The target is steroid delta-isomerase from Mycobacteriales.

Target sequence: MPSAEEIKKIVESYVDLVANGTPEQVADLYAADATVEDPIGADIRNTRESLIEFYGVIAAMDKVTSELHWSKIAGDTAVFEFTLITEAGGSAFKITPVDIMVFDNDGKIKTMRAVWSAEDLQTL

Starting nanobody, numbered sequentially along the chain: QVQLQESGGGLVQPGGSLRLSCAASGFTDDPNVMSWVRQAPGEGREWVSYISGRGTEKYYARSVKGRFTIARDNVKNTLYLLMDSLKSDDTAVYYCARILVLDFLLGGSEHWGQGTQVTVSS

The predicted pose of the binder on its target:
């Protein structure tokens, strides 16, 4: 099991790569059998191709920025909040989800559940 | 309402080239990403490439990177996929899609065209 410090660095890397990396780089953080529910209530994404599709749409926006606010790590689990701002078509959109990640022994994300909803979306 | 119409598919030999076009009628200022997606017989859909609304950010699936080029002409409202060095594994129906950013973030659906068949065979 990776240490809490190692998990924290993976969380920091995730938040950075969502905005500044490629969709393949984000998908590489996940275990091969990982699941993603983002937001809560959406269909589960459980293939590398689906993860690349999801993060690829984000990466292809005109501008994407991210900022990690806090994280809490216990055992194999991280809970963290970050802001994602996307710019497209002259508009900007802001969400501040709280993500729950469970890690495997190799430090790969095994499950990810993002807690946010339509009420959390802000148009800037 | 935006309509998407693909064209330019056909039969080509391995190593050949094709240019696919997607005519988009109905302009929108809504934040969007456009993409090419393909589906081979008996397979799920596979993303091929994405392009940002301004055309400045482009991403390619690992399987096509270096062989395919995405471009958009916002004056003509047309999306292109230039395919070089075609392989039999590229045989599929190719769809143009437009993804509204807000709808996507909330789990909404993409809008798809009818598709154009690309067949790569000896």
């Amino acid at each position: 099991m990776p240490s809490a410090e190692e998990i924290k660095k993976i969380v920091e890397s995730y938040v950075d790569l969502v905005a500044n990396g490629t969709p393949e780089q984000v998908a590489d953080l996940y275990a091969a059998d990982a699941t993603v529910e983002d937001p809560i209530g959406a269909d589960i994404r459980n293939t590398r191709e689906s993860l690349i599709e999801f993060y690829g749409v984000i990466a292809a926006m005109d501008k994407v920025t991210s900022e990690l606010h806090w994280s809490k790590i216990a055992g194999d689990t991280a809970v963290f909040e970050f802001t994602l701002i996307t710019e497209a078509g002259g508009s900007a959109f802001k969400i501040t989800p709280v993500d729950i990640m469970v890690f495997d022994n190799d430090g790969k994300i095994k499950t990810m559940r993002a807690v946010w909803s339509a009420e959390d979306l802000q148009t800037l | 309402q935006v309509q998407l119409q693909e064209s330019g598919g056909g039969l080509v030999q391995p190593g050949g080239s094709l240019r696919l076009s997607c005519a988009a009628s109905g302009f929108t200022d809504d934040p969007n990403v456009m993409s090419w997606v393909r589906q081979a017989p008996g397979e799920g859909r596979e993303w091929v490439s994405y392009i940002s609304g301004r055309g400045t950010e482009k991403y390619y699936a690992r399987s096509v990177k270096g062989r395919f080029t995405i471009a958009r002409d916002n004056v003509k409202n047309t999306l292109y996929l230039l395919m070089d060095s075609l392989k039999s594994d590229d045989t599929a129906v190719y769809y143009c899609a437009r993804i509204l950013v807000l709808d996507f973030l909330l789990g909404g659906s993409e809008h798809w065209g009818q598709g154009t068949q690309v067949t790569v065979s000896s």

All structures and outcomes here come from computational prediction, not measurement.

## Step 1: Phe104

Problem: What happens when the binder's CDR3 takes the mutation Phe104 to Arg?

Solution: The variant ranks far worse and is dropped. Phe104 rests on the target's hydrophobic Phe54, Val57 and Ile58, a patch that probably cannot accommodate a charge. With Arg, no reliable binding pose emerges.

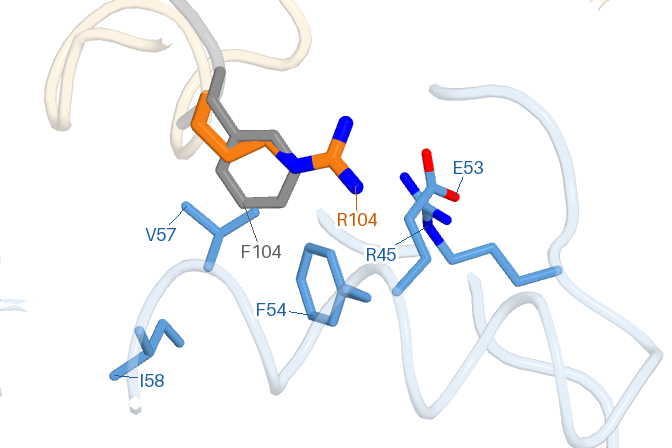
Phe104 to Arg near target Phe54, Val57 and Ile58, with the old side chain gray, the new one orange and target residues blue. Throughout, dashed lines are the polar contacts of just the one model drawn; a bond that most other predictions lack is treated as absent in the text.

## Step 2: Glu57 and Leu105

Problem: How do Glu57 to Arg in CDR2 and Leu105 to Tyr in CDR3 fare together?

Solution: The pair is predicted to bind far more tightly and enters the working design. Both old residues only graze the target. Arg57 hydrogen-bonds to the backbone of target Ala19, Ala59 and Met61 and lies against Asp62, where a positive charge plausibly fits better. Tyr105 hydrogen-bonds to target Thr86 and nestles among Phe93, Ile95, Trp116 and Leu121. Binder Ser52 also gains a backbone hydrogen bond with target Ala60. Neither mutation can be credited alone.

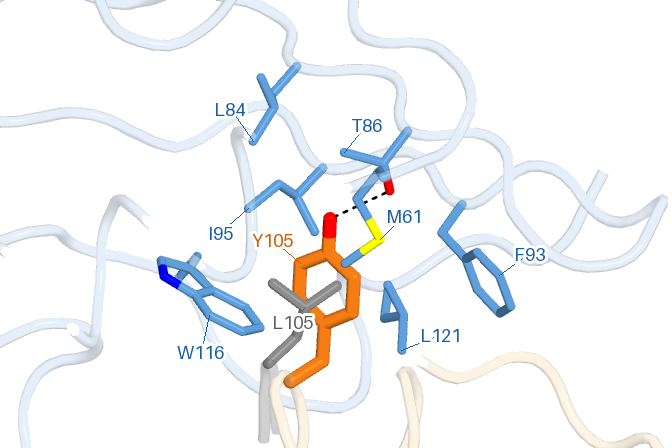
Leu105 to Tyr among target Thr86, Phe93, Ile95, Trp116 and Leu121.

## Step 3: Tyr59

Problem: What does Tyr59 to Arg do in CDR2?

Solution: It ranks about the same, so Tyr stays. The ring touches target Pro23, Ala59 and Ala60, while Arg keeps only Ala59. Gains elsewhere, including a hydrogen bond from binder Tyr50 to the backbone of target Glu53, may compensate.

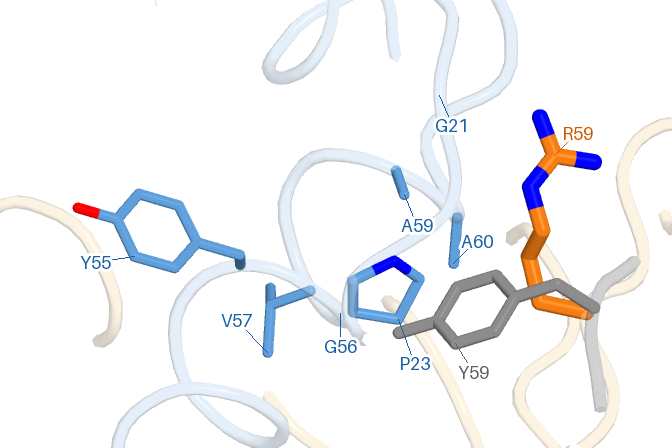
Tyr59 to Arg beside target Pro23, Ala59 and Ala60.

## Step 4: Val101 and Tyr105

Problem: How does CDR3 respond to Val101 to Glu plus Tyr105 to Ser?

Solution: This variant is far inferior by the score and is discarded. No dependable pose is found. Glu puts a charge where Val met target Met61 and Phe93, and Ser removes the ring that lay among the target's Phe93, Ile95, Trp116 and Leu121. Either could be responsible.

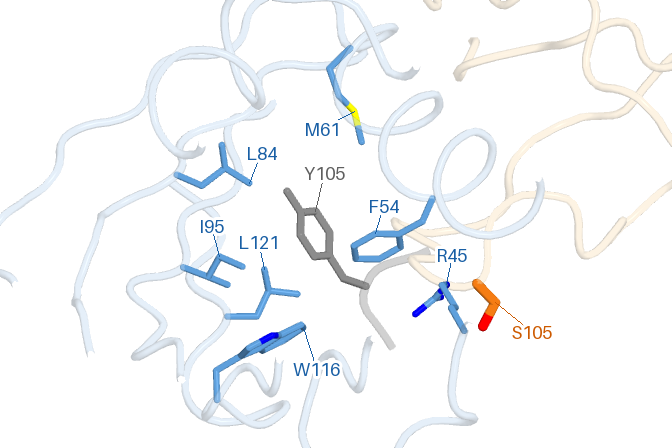
Tyr105 to Ser, overlaid on the earlier pose, near target Ile95, Trp116 and Leu121.

## Step 5: Arg54 and Leu106

Problem: What follows from Arg54 to Lys in CDR2 with Leu106 to Val in CDR3?

Solution: The pair underperforms in silico and is not kept. Lys retains Arg's contacts with target Asp62. The shorter Val scarcely reaches target Ala118 and Leu121, which Leu covered, and binder Leu102 loses target Phe93. Looser packing may contribute, but neither mutation is tested alone.

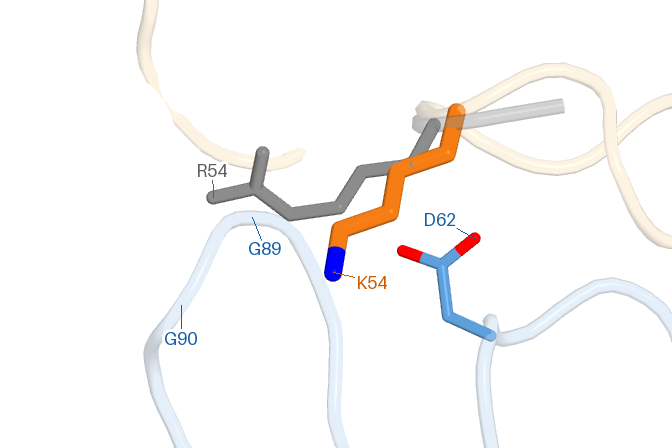
Arg54 to Lys near target Asp62, Gly89 and Gly90.

## Step 6: Tyr59 and Leu106

Problem: What about Tyr59 to Asn in CDR2 with Leu106 to Thr in CDR3?

Solution: The rank hardly moves, and the working design stands. Asn gives up target Pro23 and Ala60 but hydrogen-bonds to the backbone of Ala59. Thr only brushes target Leu121. CDR3 sheds much the same packing as in step 5, so that loss alone does not explain the earlier drop.

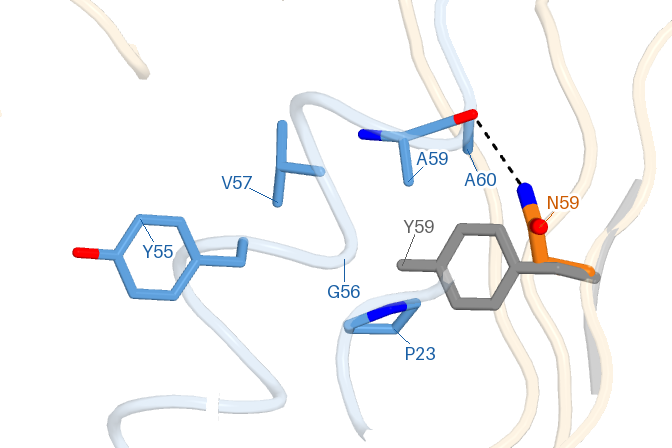
Tyr59 to Asn beside target Pro23, Ala59 and Ala60.

## Step 7: Phe104

Problem: How does Phe104 to Leu, a swap between hydrophobic residues in CDR3, turn out?

Solution: It is predicted to bind far more weakly, so Phe remains. Leu still meets target Phe54 and Val57 but misses Ile58 and Met61. Hydrophobicity alone seems insufficient, and the broad ring is probably needed to span the patch.

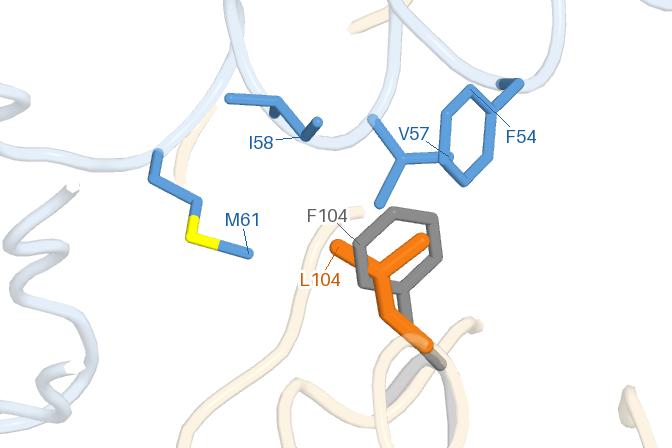
Phe104 to Leu with target Phe54, Val57, Ile58 and Met61.

## Step 8: Arg54

Problem: What is the effect of Arg54 to Thr in CDR2?

Solution: It is predicted to be tolerated, with no gain, and is not adopted. Both residues lie against target Asp62, with Thr hydrogen-bonding through its side chain where Arg used its backbone. A positive charge appears optional here.

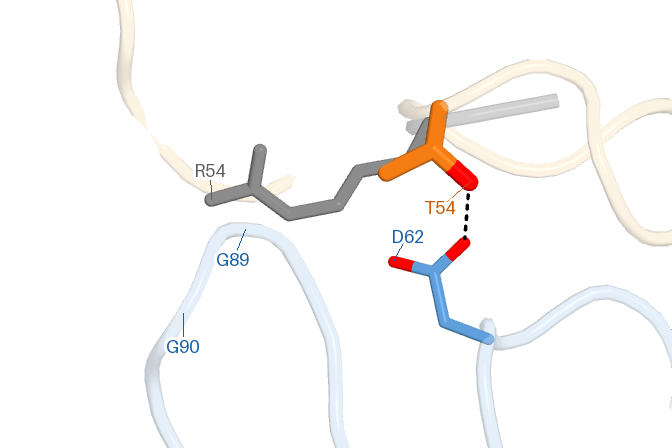
Arg54 to Thr near target Asp62, Gly89 and Gly90.

## Step 9: Ile99 and Phe104

Problem: Where do Ile99 to Val and Phe104 to Asp, both in CDR3, leave the design?

Solution: It ranks far worse, and both are rejected. Val99 settles on target Val57, which Ile only skimmed, but Asp104 makes no lasting contact. The pose shifts, and binder Pro31 loses its packing against target Ala88, Gly89 and Phe93. Given steps 1 and 7, losing Phe104 is the likely cause.

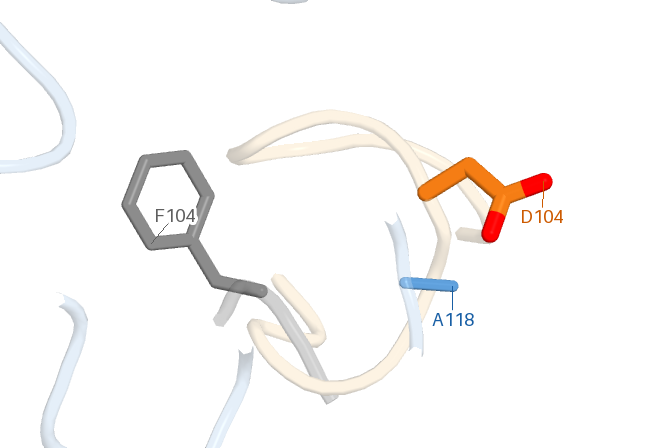
Phe104 to Asp, with the old binder overlaid on the new pose and target Ala118 drawn.

## Step 10: Tyr59 and Val101

Problem: What comes of Tyr59 to Asp in CDR2 plus Val101 to Trp in CDR3?

Solution: The combination is predicted to be severely damaging and is set aside. It yields no trustworthy pose. Trp may be too bulky for Val's place against target Met61 and Phe93, although Asp could also be a poor substitute for the ring beside target Pro23, Ala59 and Ala60.

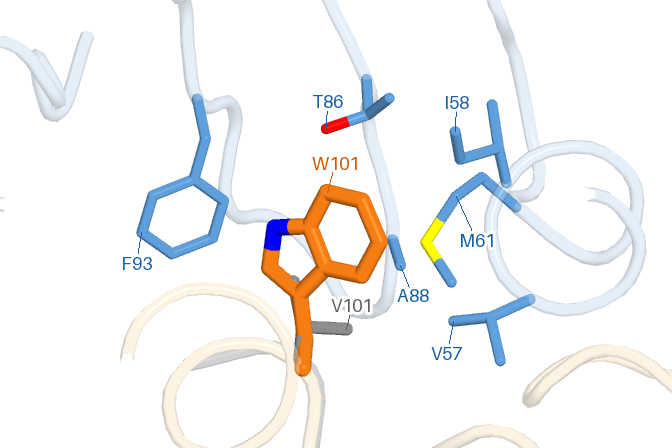
Val101 to Trp near target Met61, Ala88 and Phe93.

## Step 11: Gly53

Problem: What does adding a side chain to CDR2, Gly53 to His, do?

Solution: The variant ranks better and becomes the working design. Gly53 had only a glancing contact with target Asp62. His reaches target Ala88 and Gly89, apparently filling unused space, while binder Arg54 gains a salt bridge to target Asp62.

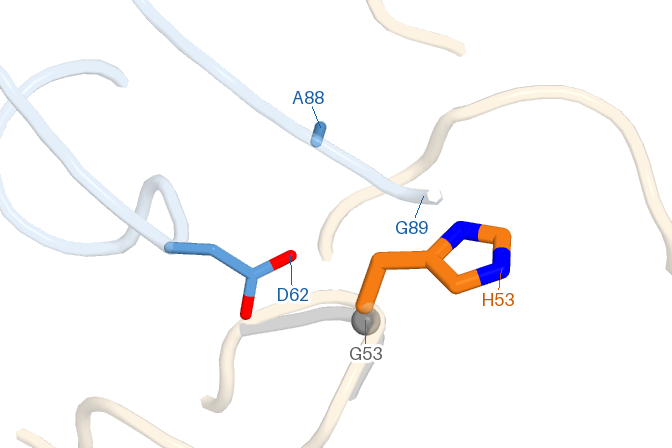
Gly53 to His with target Asp62, Ala88 and Gly89.

## Step 12: Ser52

Problem: How does the neighboring CDR2 mutation Ser52 to Lys fare?

Solution: It underperforms badly in silico, so Ser stays. Ser52 tucks against target Met61 and Asp62, hydrogen-bonds to Asp62 and shares a backbone hydrogen bond with Ala60. Lys forms a salt bridge to target Asp62 but loses Ala60 and Met61, and binder His53 leaves target Ala88. The long side chain probably disrupts a close fit.

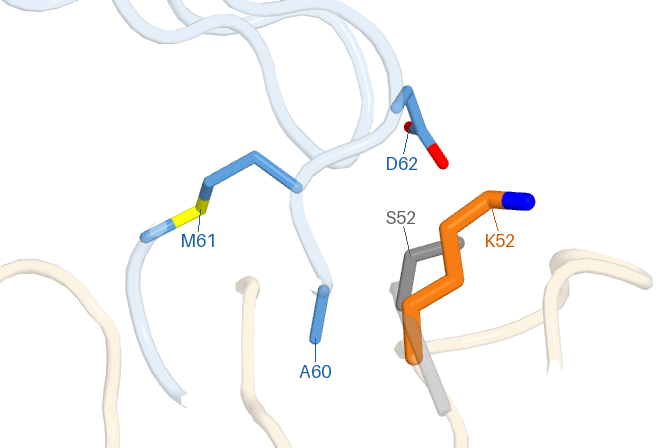
Ser52 to Lys beside target Ala60, Met61 and Asp62.

## Step 13: Ser52

Problem: And what of an uncharged replacement, Ser52 to Met?

Solution: This too is far inferior by the score and is dropped. Met touches target Met61 and Ala88 but forfeits Ser's hydrogen bonds, and binder Trp47 loses contacts with target Glu49 and Ile52. Together with Lys, this suggests the site needs a small residue.

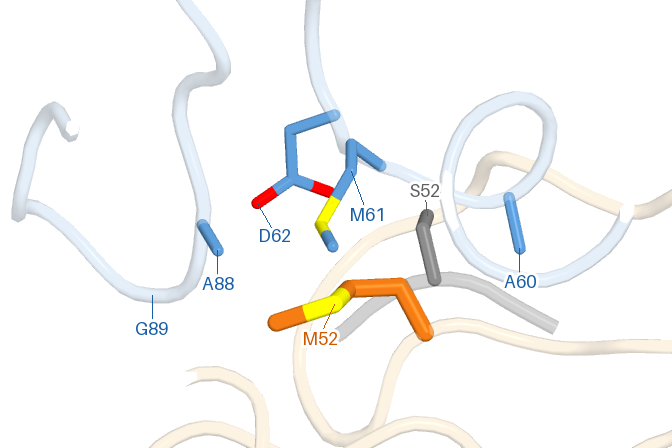
Ser52 to Met near target Met61, Asp62 and Ala88.

## Step 14: Thr56

Problem: What changes with Thr56 to Asn in CDR2?

Solution: The two designs rank about level, and Thr is retained. Thr hydrogen-bonds to both the backbone and side chain of target Asp62, whereas Asn keeps only the backbone bond. New packing by binder Val33 and Ile99 on target Val57 may offset the loss.

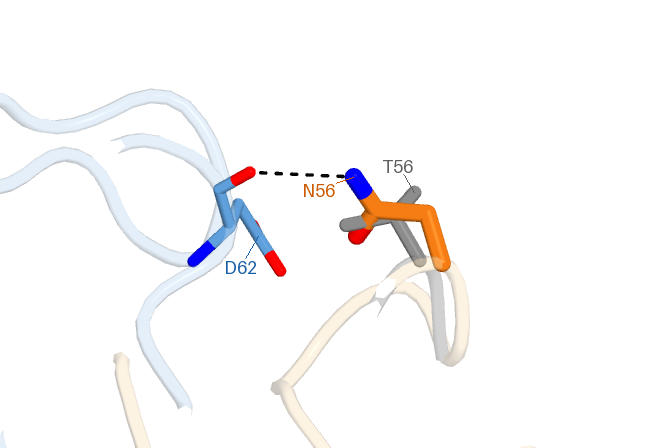
Thr56 to Asn beside target Asp62.

## Step 15: Asn32

Problem: How does Asn32 to Gln in CDR1 affect the design?

Solution: It is predicted to be neutral and is not carried forward. Asn has no stable target contact and the longer Gln merely grazes target Ala88, so the position seems peripheral.

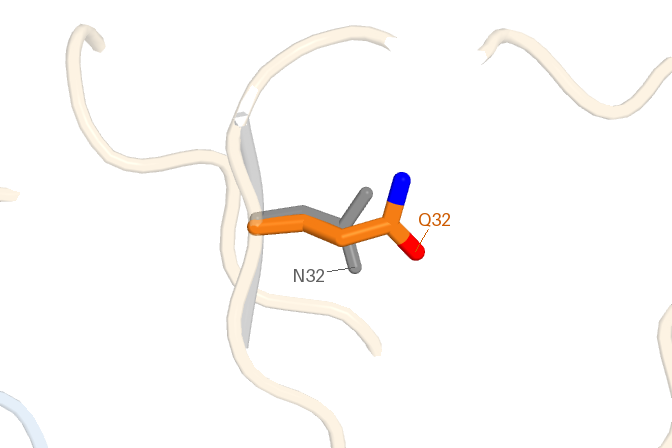
Asn32 to Gln, with no target residue close enough to draw.

## Step 16: Arg54 and Tyr105

Problem: What results from Arg54 to Thr in CDR2 with Tyr105 to Phe in CDR3?

Solution: Performance in silico is essentially unchanged, and neither is kept. Thr trades the salt bridge with target Asp62 for a hydrogen bond. Phe loses the hydrogen bond to target Thr86 but still contacts Phe93, Ile95, Trp116 and Leu121, suggesting that the ring matters more than the hydroxyl.

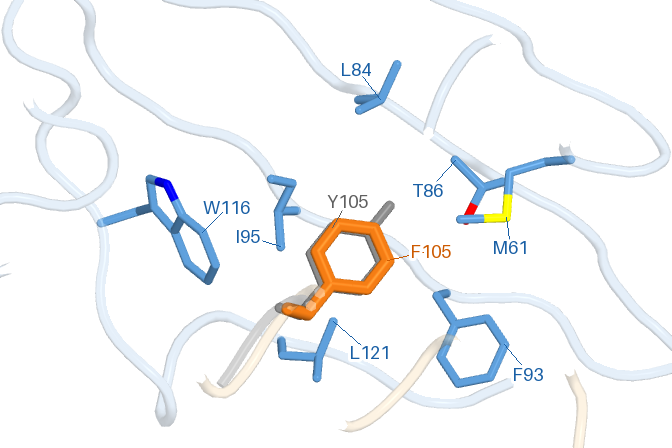
Tyr105 to Phe among target Thr86, Phe93, Ile95, Trp116 and Leu121.

## Step 17: Glu110

Problem: What does Glu110 to Trp do near the end of CDR3?

Solution: It is predicted to be advantageous and joins the working design. Glu had no persistent contact, and in the starting design it sat near the like-charged target Glu53. Trp hydrogen-bonds to target Glu53 and lies against it and Val57, while the binder's framework residues Arg45 and Trp47 make new contacts with target Glu49. Added packing and relief of repulsion may both help.

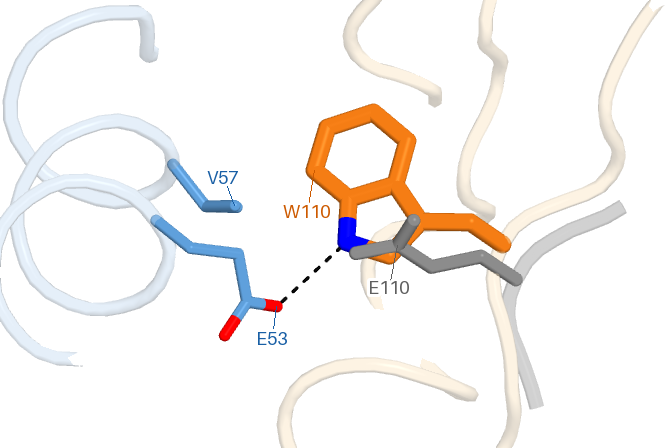
Glu110 to Trp with target Glu53 and Val57.

## Step 18: Tyr50 and Tyr59

Problem: How does CDR2 take Tyr50 to Asn together with Tyr59 to Gln?

Solution: The result is a near tie, so both tyrosines stay. Asn50 hydrogen-bonds to the target backbone at Gly56 instead of Ile52 and Glu53. Gln59 exchanges a hydrogen bond to target Glu24 for one to the backbone of Ala59. These substitute contacts may make up for the lost rings.

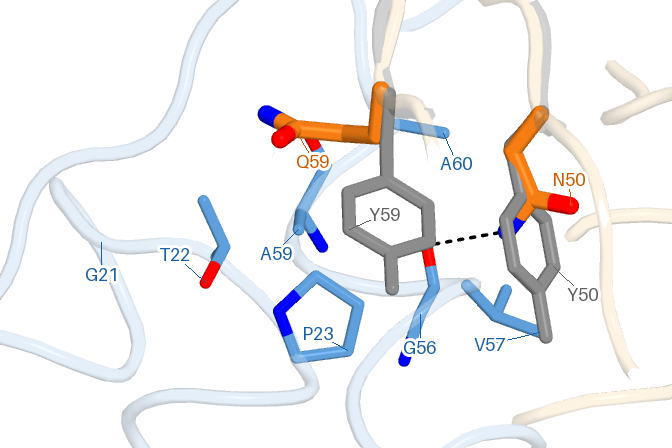
Tyr50 to Asn and Tyr59 to Gln near target Pro23, Gly56, Ala59 and Ala60.

## What the target wants

The best design overall comes from step 17 and ranks far better than the start. It carries Gly53 to His, Glu57 to Arg, Leu105 to Tyr and Glu110 to Trp.

Final sequence: QVQLQESGGGLVQPGGSLRLSCAASGFTDDPNVMSWVRQAPGEGREWVSYISHRGTRKYYARSVKGRFTIARDNVKNTLYLLMDSLKSDDTAVYYCARILVLDFYLGGSWHWGQGTQVTVSS

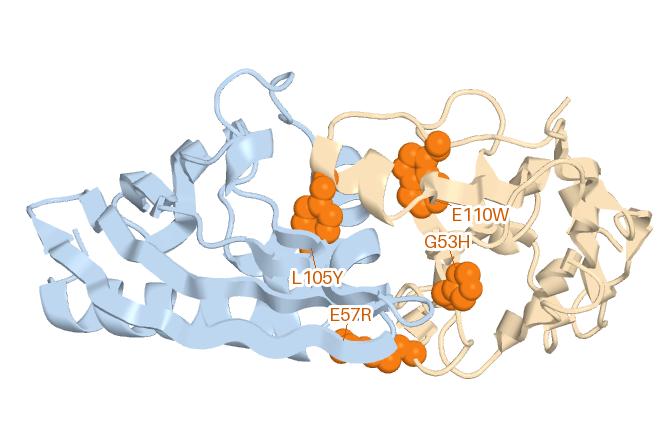
The final complex, with the target pale blue, the binder pale orange and side chains that differ from the start as orange spheres.

The predictions favor a CDR3 that covers the target's hydrophobic surface with aromatic rings. That means Phe104 on target Phe54, Val57 and Ile58, Tyr or Phe at 105 against target Phe93, Ile95, Trp116 and Leu121, and Trp110 over target Glu53 and Val57. Binder Val101 and Leu106 are the safer choices at their positions, though they are only varied alongside other mutations.

In CDR2, the predictions favor a close, hydrogen-bonded fit along target Ala59 to Asp62. A small Ser52 sits at its center, Arg57 bonds to the target backbone, and His53 extends to target Ala88 and Gly89. Binder positions 32, 50, 54, 56 and 59 each accept at least one polar alternative.

The mutations to avoid are charged or smaller replacements for binder Phe104, long side chains at 52 even when they offer a salt bridge, and probably charge or bulk at 101.